# Reading a minibinder's interface with a DUF2249 domain

The binder covers a short helix and neighboring loops on a bacterial DUF2249 domain-containing protein. Methionine, proline and leucine make this surface largely nonpolar, with charged and polar groups around its rim.

Target sequence: MMTETVLDLRATPPQERHPTVFGTFDHLKAGESFTLVNDHDPMPLHLQFDMNRTGTFEWLTLEKGPEVWRVRVSKVEGSGNCCGGCGG

Starting 93-residue minibinder: PLPEKDKKANLAIFDRIVAKYGNRHEKFKRYLREYLERAQEQSPRLEGHRRSFKHFEEDFPFEKFPEQKEMFDEFRREVLAYMEKNVEPRLNQ

The binder's second helix runs along target Asp41, Met43, His46, Leu47 and Asp50. Its third helix and following loop cover target Arg17, His40, Pro44, Gln48 and Met51.

All structures and effects on binding here are computed, and none is measured. Every mutation is in the binder, and each mutant is compared with the template, the best design up to that point.

## 1. Tyr31 to Phe

Changing Tyr31 to Phe in the second helix is predicted to weaken binding. Both rings lie against target Met43, His46, Leu47 and Asp50, but only tyrosine has a hydroxyl to hydrogen-bond with Asp50. Losing that bond with nothing in return probably explains the drop, and Tyr31 stays.

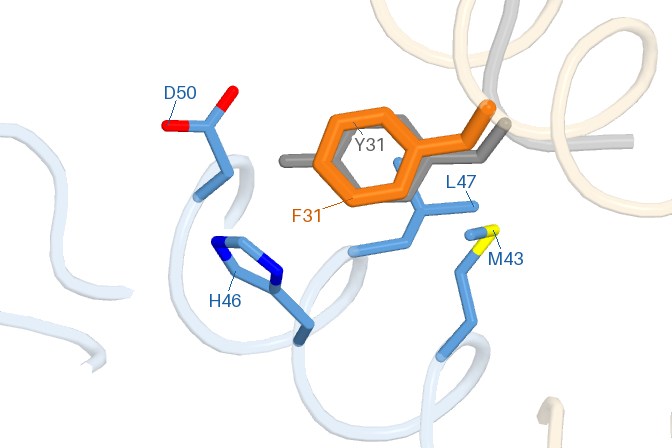
Tyr31 to Phe beside target Met43, His46, Leu47 and Asp50, with the old side chain gray, the new one orange and target residues blue. The close-ups each come from a single predicted structure, whose polar contacts are dashed; the text counts only contacts that most of the models share.

## 2. Gln68 to Met

The mutation Gln68 to Met, in the fourth helix, outperforms the template in silico. Glutamine only grazes target Met51, whereas methionine settles against it. A flexible, nonpolar side chain plausibly suits this greasy neighbor better than an amide does. This mutant becomes the template.

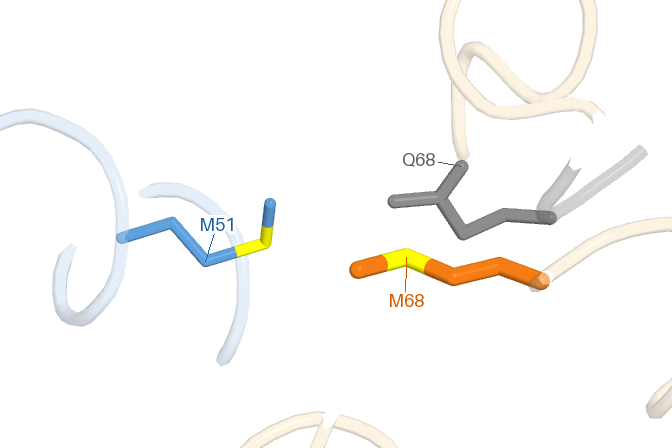
Gln68 to Met beside target Met51.

## 3. Tyr35 to Trp

Tyr35 to Trp, in the second helix, underperforms in silico and is dropped. Tyrosine rests on target Asp41 and Met43, and tryptophan keeps both while also reaching Pro44. Touching more of the target is no guarantee of improvement: the larger ring may simply fit less comfortably.

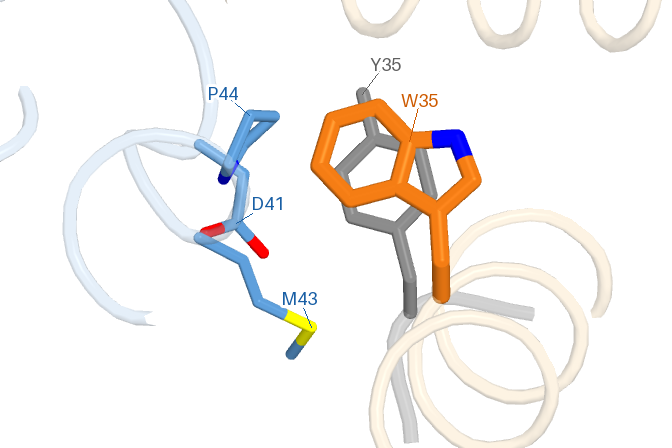
Tyr35 to Trp beside target Asp41, Met43 and Pro44.

## 4. Tyr31 to Phe, with Met68 present

On the current template, Tyr31 to Phe is again predicted to weaken binding. Here tyrosine hydrogen-bonds to target His46 as well as Asp50. Phenylalanine preserves the packing but loses these bonds, suggesting that a purely nonpolar ring serves this partly polar site less well. The template keeps Tyr31.

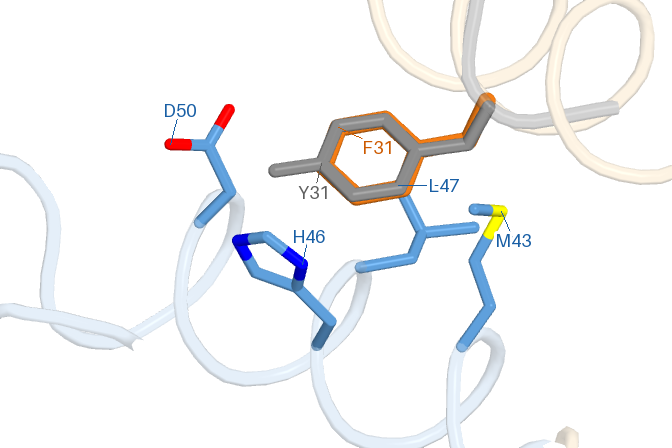
Tyr31 to Phe beside target Met43, His46, Leu47 and Asp50.

## 5. Arg38 to Gln

Replacing Arg38 with Gln in the second helix lowers predicted binding. Arginine forms a salt bridge with target Asp41 and leans on Met43. Neutral glutamine gives up both and rests on target Trp69, apparently too little compensation for leaving Asp41 without this partner. Arg38 is retained.

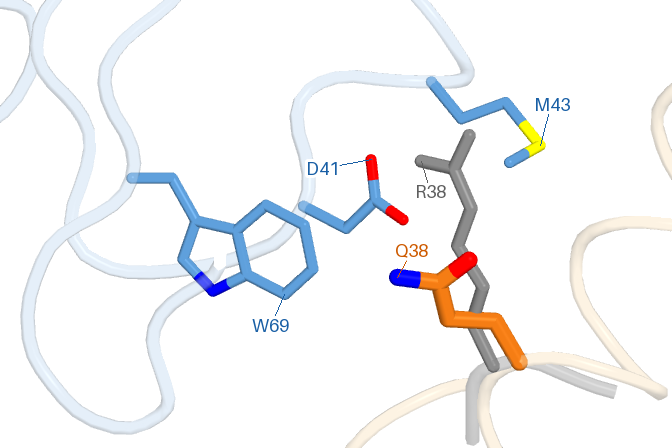
Arg38 to Gln among target Asp41, Met43 and Trp69.

## 6. Positions 30, 34, 35 and 68

Together, Arg30 to Asp, Glu34 to Pro, Tyr35 to Asn and Met68 to Leu underperform badly in silico. In the template, Arg30 brushes target Asp50, Glu34 and Tyr35 cover Met43, and Met68 meets Met51. The mutant has no reliable pose and is discarded. Proline may disrupt the second helix, but its effect cannot be separated from the others.

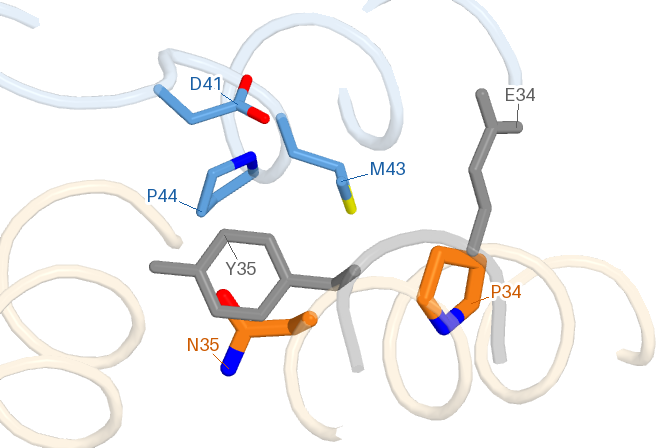
Tyr35 to Asn and Glu34 to Pro near target Asp41, Met43 and Pro44.

## 7. His55 to Arg

Predicted binding weakens with His55 to Arg, in the third helix. Either side chain sits against target His40, and arginine's charge finds no salt bridge. The contacts offer no clear explanation for the difference. His55 remains.

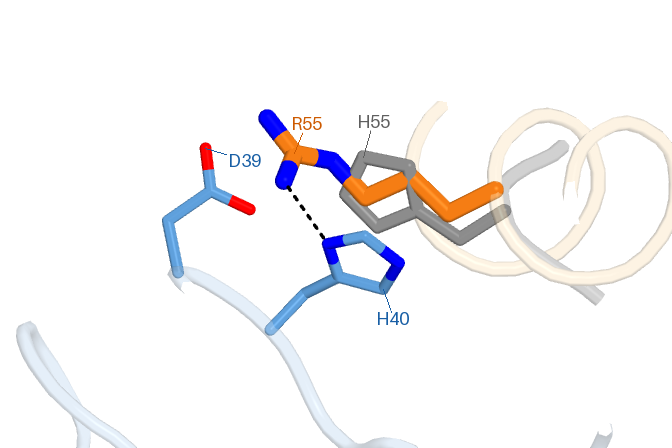
His55 to Arg near target Asp39 and His40.

## 8. Positions 31, 35, 58 and 60

A mutant carrying Tyr31 to Thr, Tyr35 to Val, Glu58 to Gln and Phe60 to Trp falls far below the template in silico. It cannot be placed confidently and is set aside. Small, beta-branched residues replace the rings covering target Met43, while a bulkier ring replaces the one on target Leu47, Gln48 and Met51. Either change could spoil the fit; Glu58 has no stable target contact to lose.

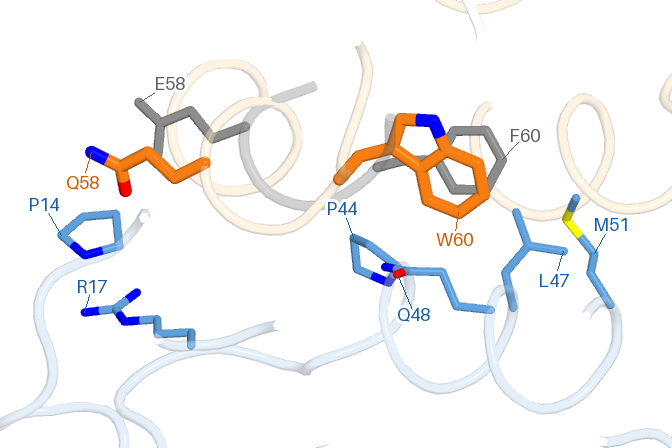
Phe60 to Trp and Glu58 to Gln near target Pro14, Arg17, Pro44, Leu47, Gln48 and Met51.

## 9. Positions 31, 35, 56 and 60

Combining Tyr31 to Trp, Tyr35 to Trp, Phe56 to Tyr and Phe60 to Leu is predicted to weaken binding greatly. The original rings enclose the target helix from Met43 to Met51, with Phe56 on target Pro44. Reshaping them together may destroy that fit, although the mutant's pose is too uncertain to show how. The template stands.

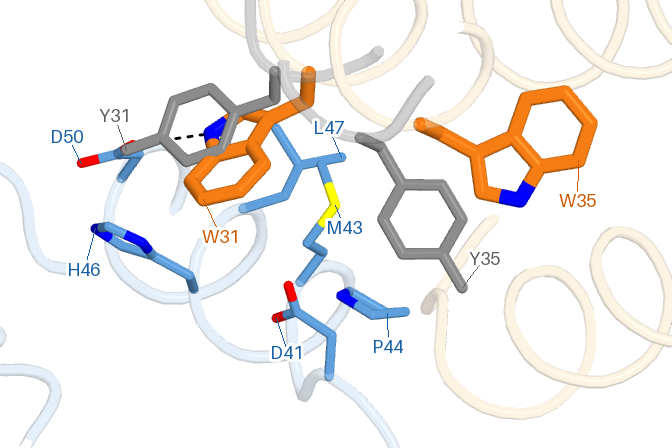
Tyr31 to Trp and Tyr35 to Trp near target Asp41, Met43, Pro44, His46, Leu47 and Asp50.

## 10. Phe60 to Met

Phe60 to Met, in the loop after the third helix, underperforms in silico. Phenylalanine spans target Leu47, Gln48 and Met51; methionine keeps Leu47 and Gln48 but trades Met51 for Pro44. A flexible chain seems to fill this site less well than a flat nonpolar ring, and Phe60 stays.

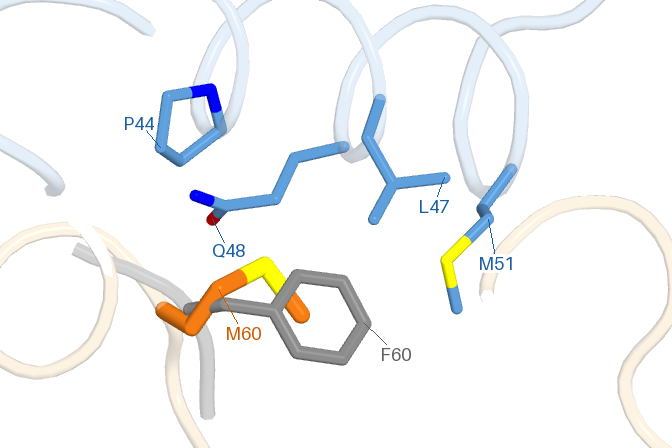
Phe60 to Met among target Pro44, Leu47, Gln48 and Met51.

## 11. Tyr35 to Met

With Tyr35 to Met, predicted binding falls sharply. Methionine leaves target Asp41 and only skims Met43, and binder Arg38 also loses its hold on Met43. A new salt bridge from binder Arg30 to target Asp50 does not make up the difference. Position 35 appears to need a suitably sized ring, so Tyr35 is kept.

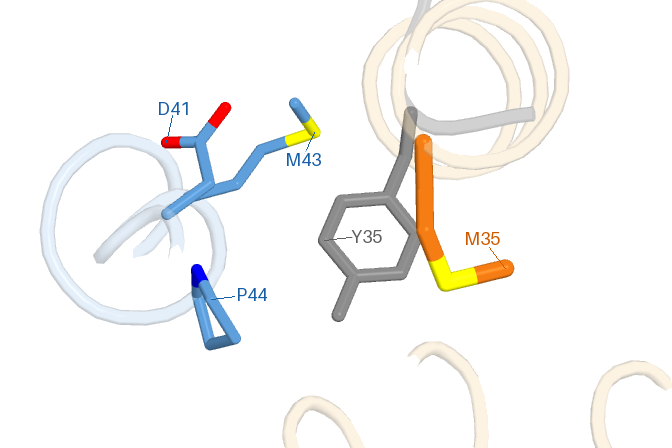
Tyr35 to Met beside target Asp41, Met43 and Pro44.

## 12. Phe60 to Tyr

The mutation Phe60 to Tyr is predicted to weaken binding substantially. Both rings touch target Leu47, Gln48 and Met51, so the contacts alone do not explain it. One possibility is that the added hydroxyl is crowded or buried without a hydrogen-bond partner. The template is unchanged.

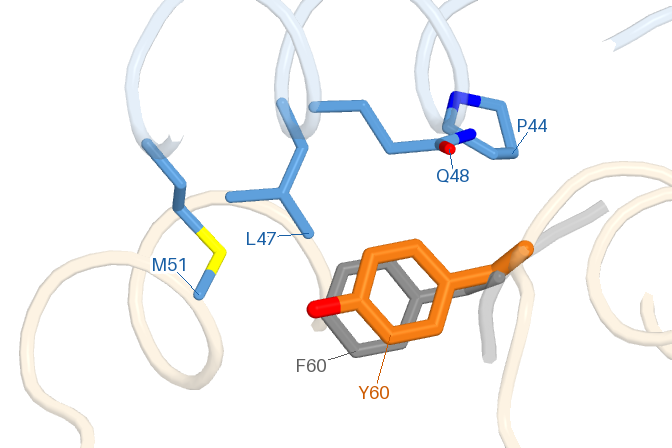
Phe60 to Tyr among target Pro44, Leu47, Gln48 and Met51.

## 13. Positions 31, 38, 42 and 64

Made together, Tyr31 to His, Arg38 to Asn, Gln42 to Leu and Lys64 to Asn outperform the template in silico, and all are carried forward.

His31 still covers target Met43, His46 and Leu47, without tyrosine's hydrogen bonds or its packing against Asp50. Asn38 exchanges arginine's salt bridge and Met43 contact for hydrogen bonds to target Asp41 and Lys64, and rests on target Trp69. Leu42 also lies on Trp69, which glutamine only brushed. The binder's own position 64 makes no lasting contact either way. Meanwhile, the salt bridge to target Asp50 passes from binder Lys27 to Arg30.

The gains around target Trp69 may outweigh the lost bonds, but no single mutation can be credited.

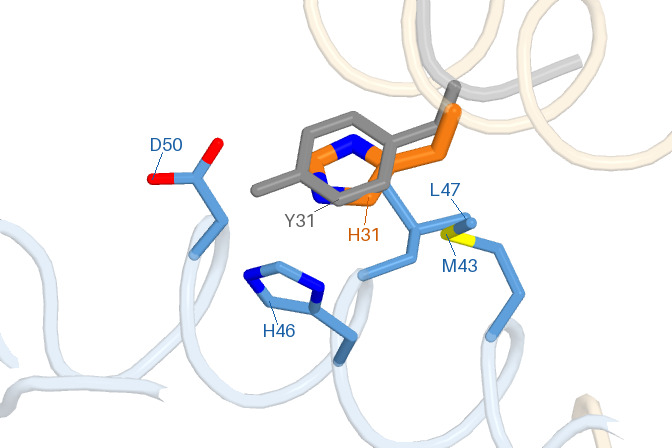
Tyr31 to His beside target Met43, His46, Leu47 and Asp50.

## 14. Positions 27, 34, 42 and 55

The set Lys27 to Glu, Glu34 to Met, Leu42 to Asn and His55 to Val underperforms severely in silico and is rejected. No dependable pose emerges. Lys27 normally hydrogen-bonds to target Thr54 and the backbone of Asp50, whose side chain could repel a glutamate. The other mutations alter packing on target Met43, Trp69 and His40, so the cause stays open.

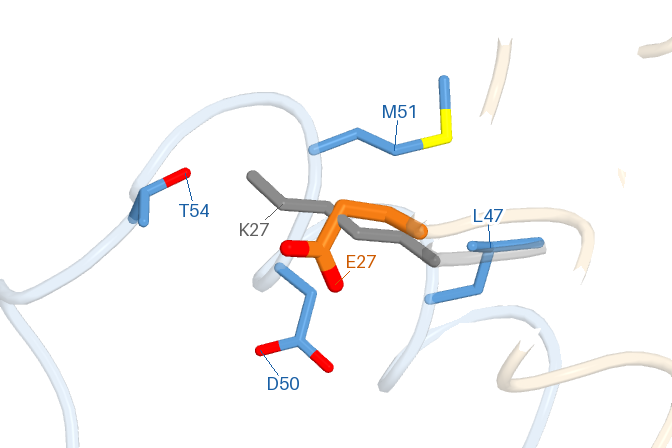
Lys27 to Glu near target Leu47, Asp50, Met51 and Thr54.

## 15. Tyr35 to His

Tyr35 to His is predicted to strengthen binding and enters the template. Both residues rest on target Asp41 and Met43, so the contacts leave the gain unexplained. Given the tryptophan and methionine results, a compact polar ring may best suit this boundary between an acid and a nonpolar side chain.

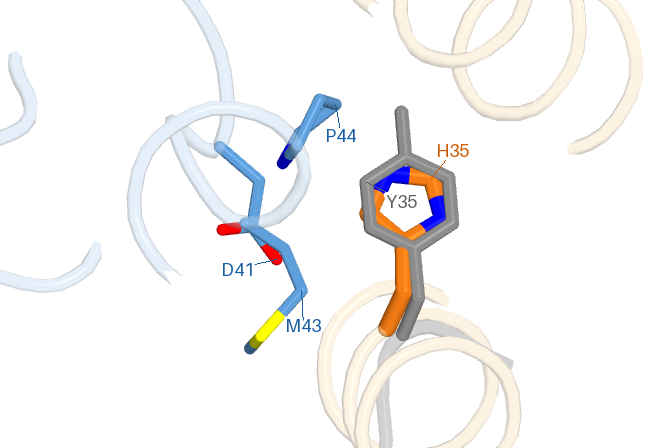
Tyr35 to His beside target Asp41, Met43 and Pro44.

## 16. Leu42 to Arg

Mutating Leu42 to Arg in the second helix causes a steep drop in predicted binding. Leucine lies on target Pro66 and Trp69. Arginine keeps Trp69 and gains a salt bridge with target Asp41, but leaves Pro66, while binder Asn38 loses contact with Trp69. Nonpolar packing seems worth more here than the added charge pair, and Leu42 stays.

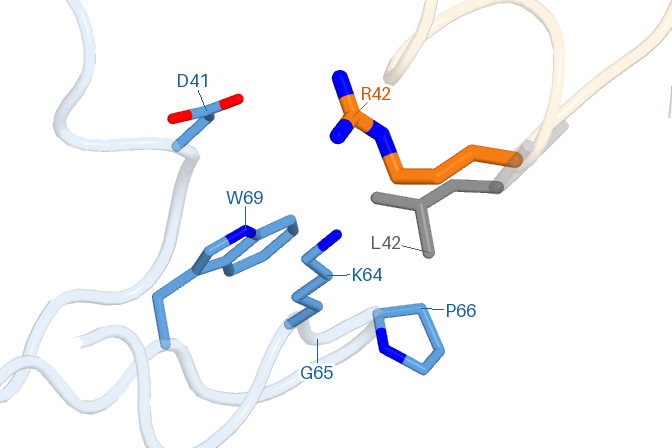
Leu42 to Arg among target Asp41, Lys64, Gly65, Pro66 and Trp69.

## 17. Positions 28, 35, 38 and 42

Phe28 to Lys, His35 to Phe, Asn38 to Val and Leu42 to Ser together underperform by a wide margin in silico. With no trustworthy pose, explanations are tentative. Lysine brings charge toward target Leu47, phenylalanine removes polarity beside Asp41, valine cannot make asparagine's side-chain hydrogen bonds, and serine offers Pro66 and Trp69 little surface. None is adopted.

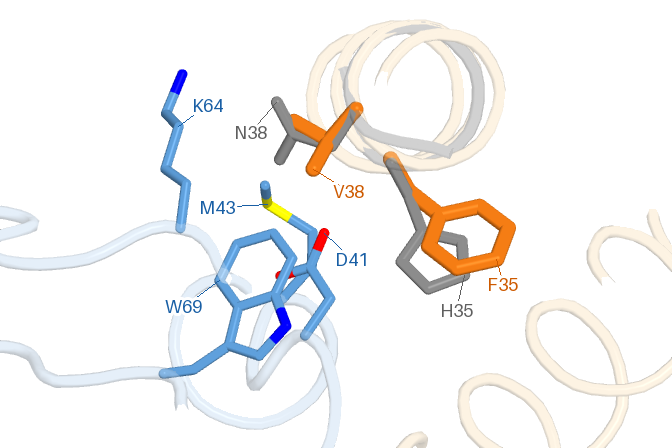
Asn38 to Val and His35 to Phe near target Asp41, Met43, Lys64 and Trp69, with the mutant laid onto the template's pose.

## 18. Phe56 to Arg

In the third helix, Phe56 to Arg is predicted to weaken binding markedly. Arginine still touches target Met43 and Pro44, but probably pays for placing a charge on nonpolar surface. Binder Phe60 picks up Pro44, while Glu34 loses target Met43 and Asn38 loses target Trp69, suggesting a wider disturbance. Phe56 is retained.

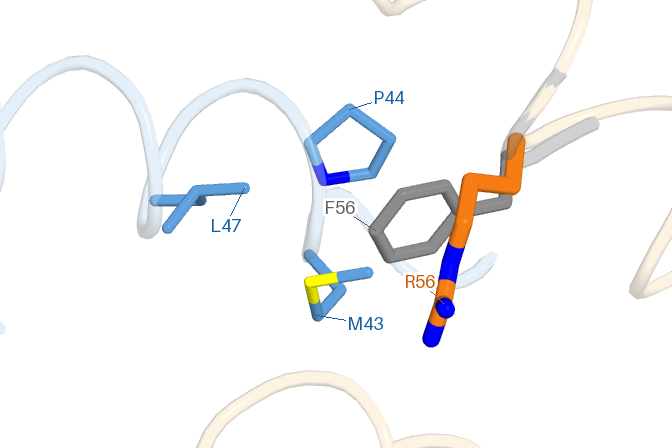
Phe56 to Arg beside target Met43, Pro44 and Leu47.

## What this target wants from a binder

The best design is mutant 15, carrying His31, His35, Asn38, Leu42, Asn64 and Met68. It far outperforms the starting design in silico, with a confidently modelled interface.

Final sequence: PLPEKDKKANLAIFDRIVAKYGNRHEKFKRHLREHLENAQELSPRLEGHRRSFKHFEEDFPFENFPEMKEMFDEFRREVLAYMEKNVEPRLNQ

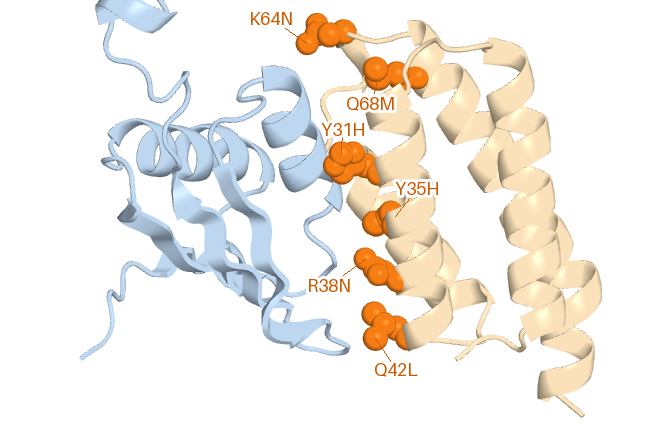
The final complex, with the target pale blue, the binder pale orange and side chains that differ from the start as orange spheres.

The predictions favor nonpolar cover for the target helix: binder Phe56 on Met43 and Pro44, Phe60 on Leu47, Gln48 and Met51, Phe28 on Leu47, and Phe65 on Met51. Methionine is preferred over glutamine at binder position 68, although it is not among the final model's steady contacts. Binder Leu42 extends the cover to target Pro66 and Trp69.

Where the surface is mixed, they favor rings with a polar group: histidine at binder position 35, and tyrosine or histidine at 31, the latter supported only in combination. Around the rim, binder Asn38 hydrogen-bonds to target Asp41 and Lys64, Lys27 and Arg30 engage target Asp50, His55 meets target His40, and Asp59 pairs with target Arg17.

The predictions disfavor arginine at binder positions 42, 55 and 56, phenylalanine at 31, tryptophan or methionine at 35, glutamine at 38, and methionine or tyrosine at 60. Overall, they favor preserving the fit of the central rings over adding bulk or charge for an extra contact.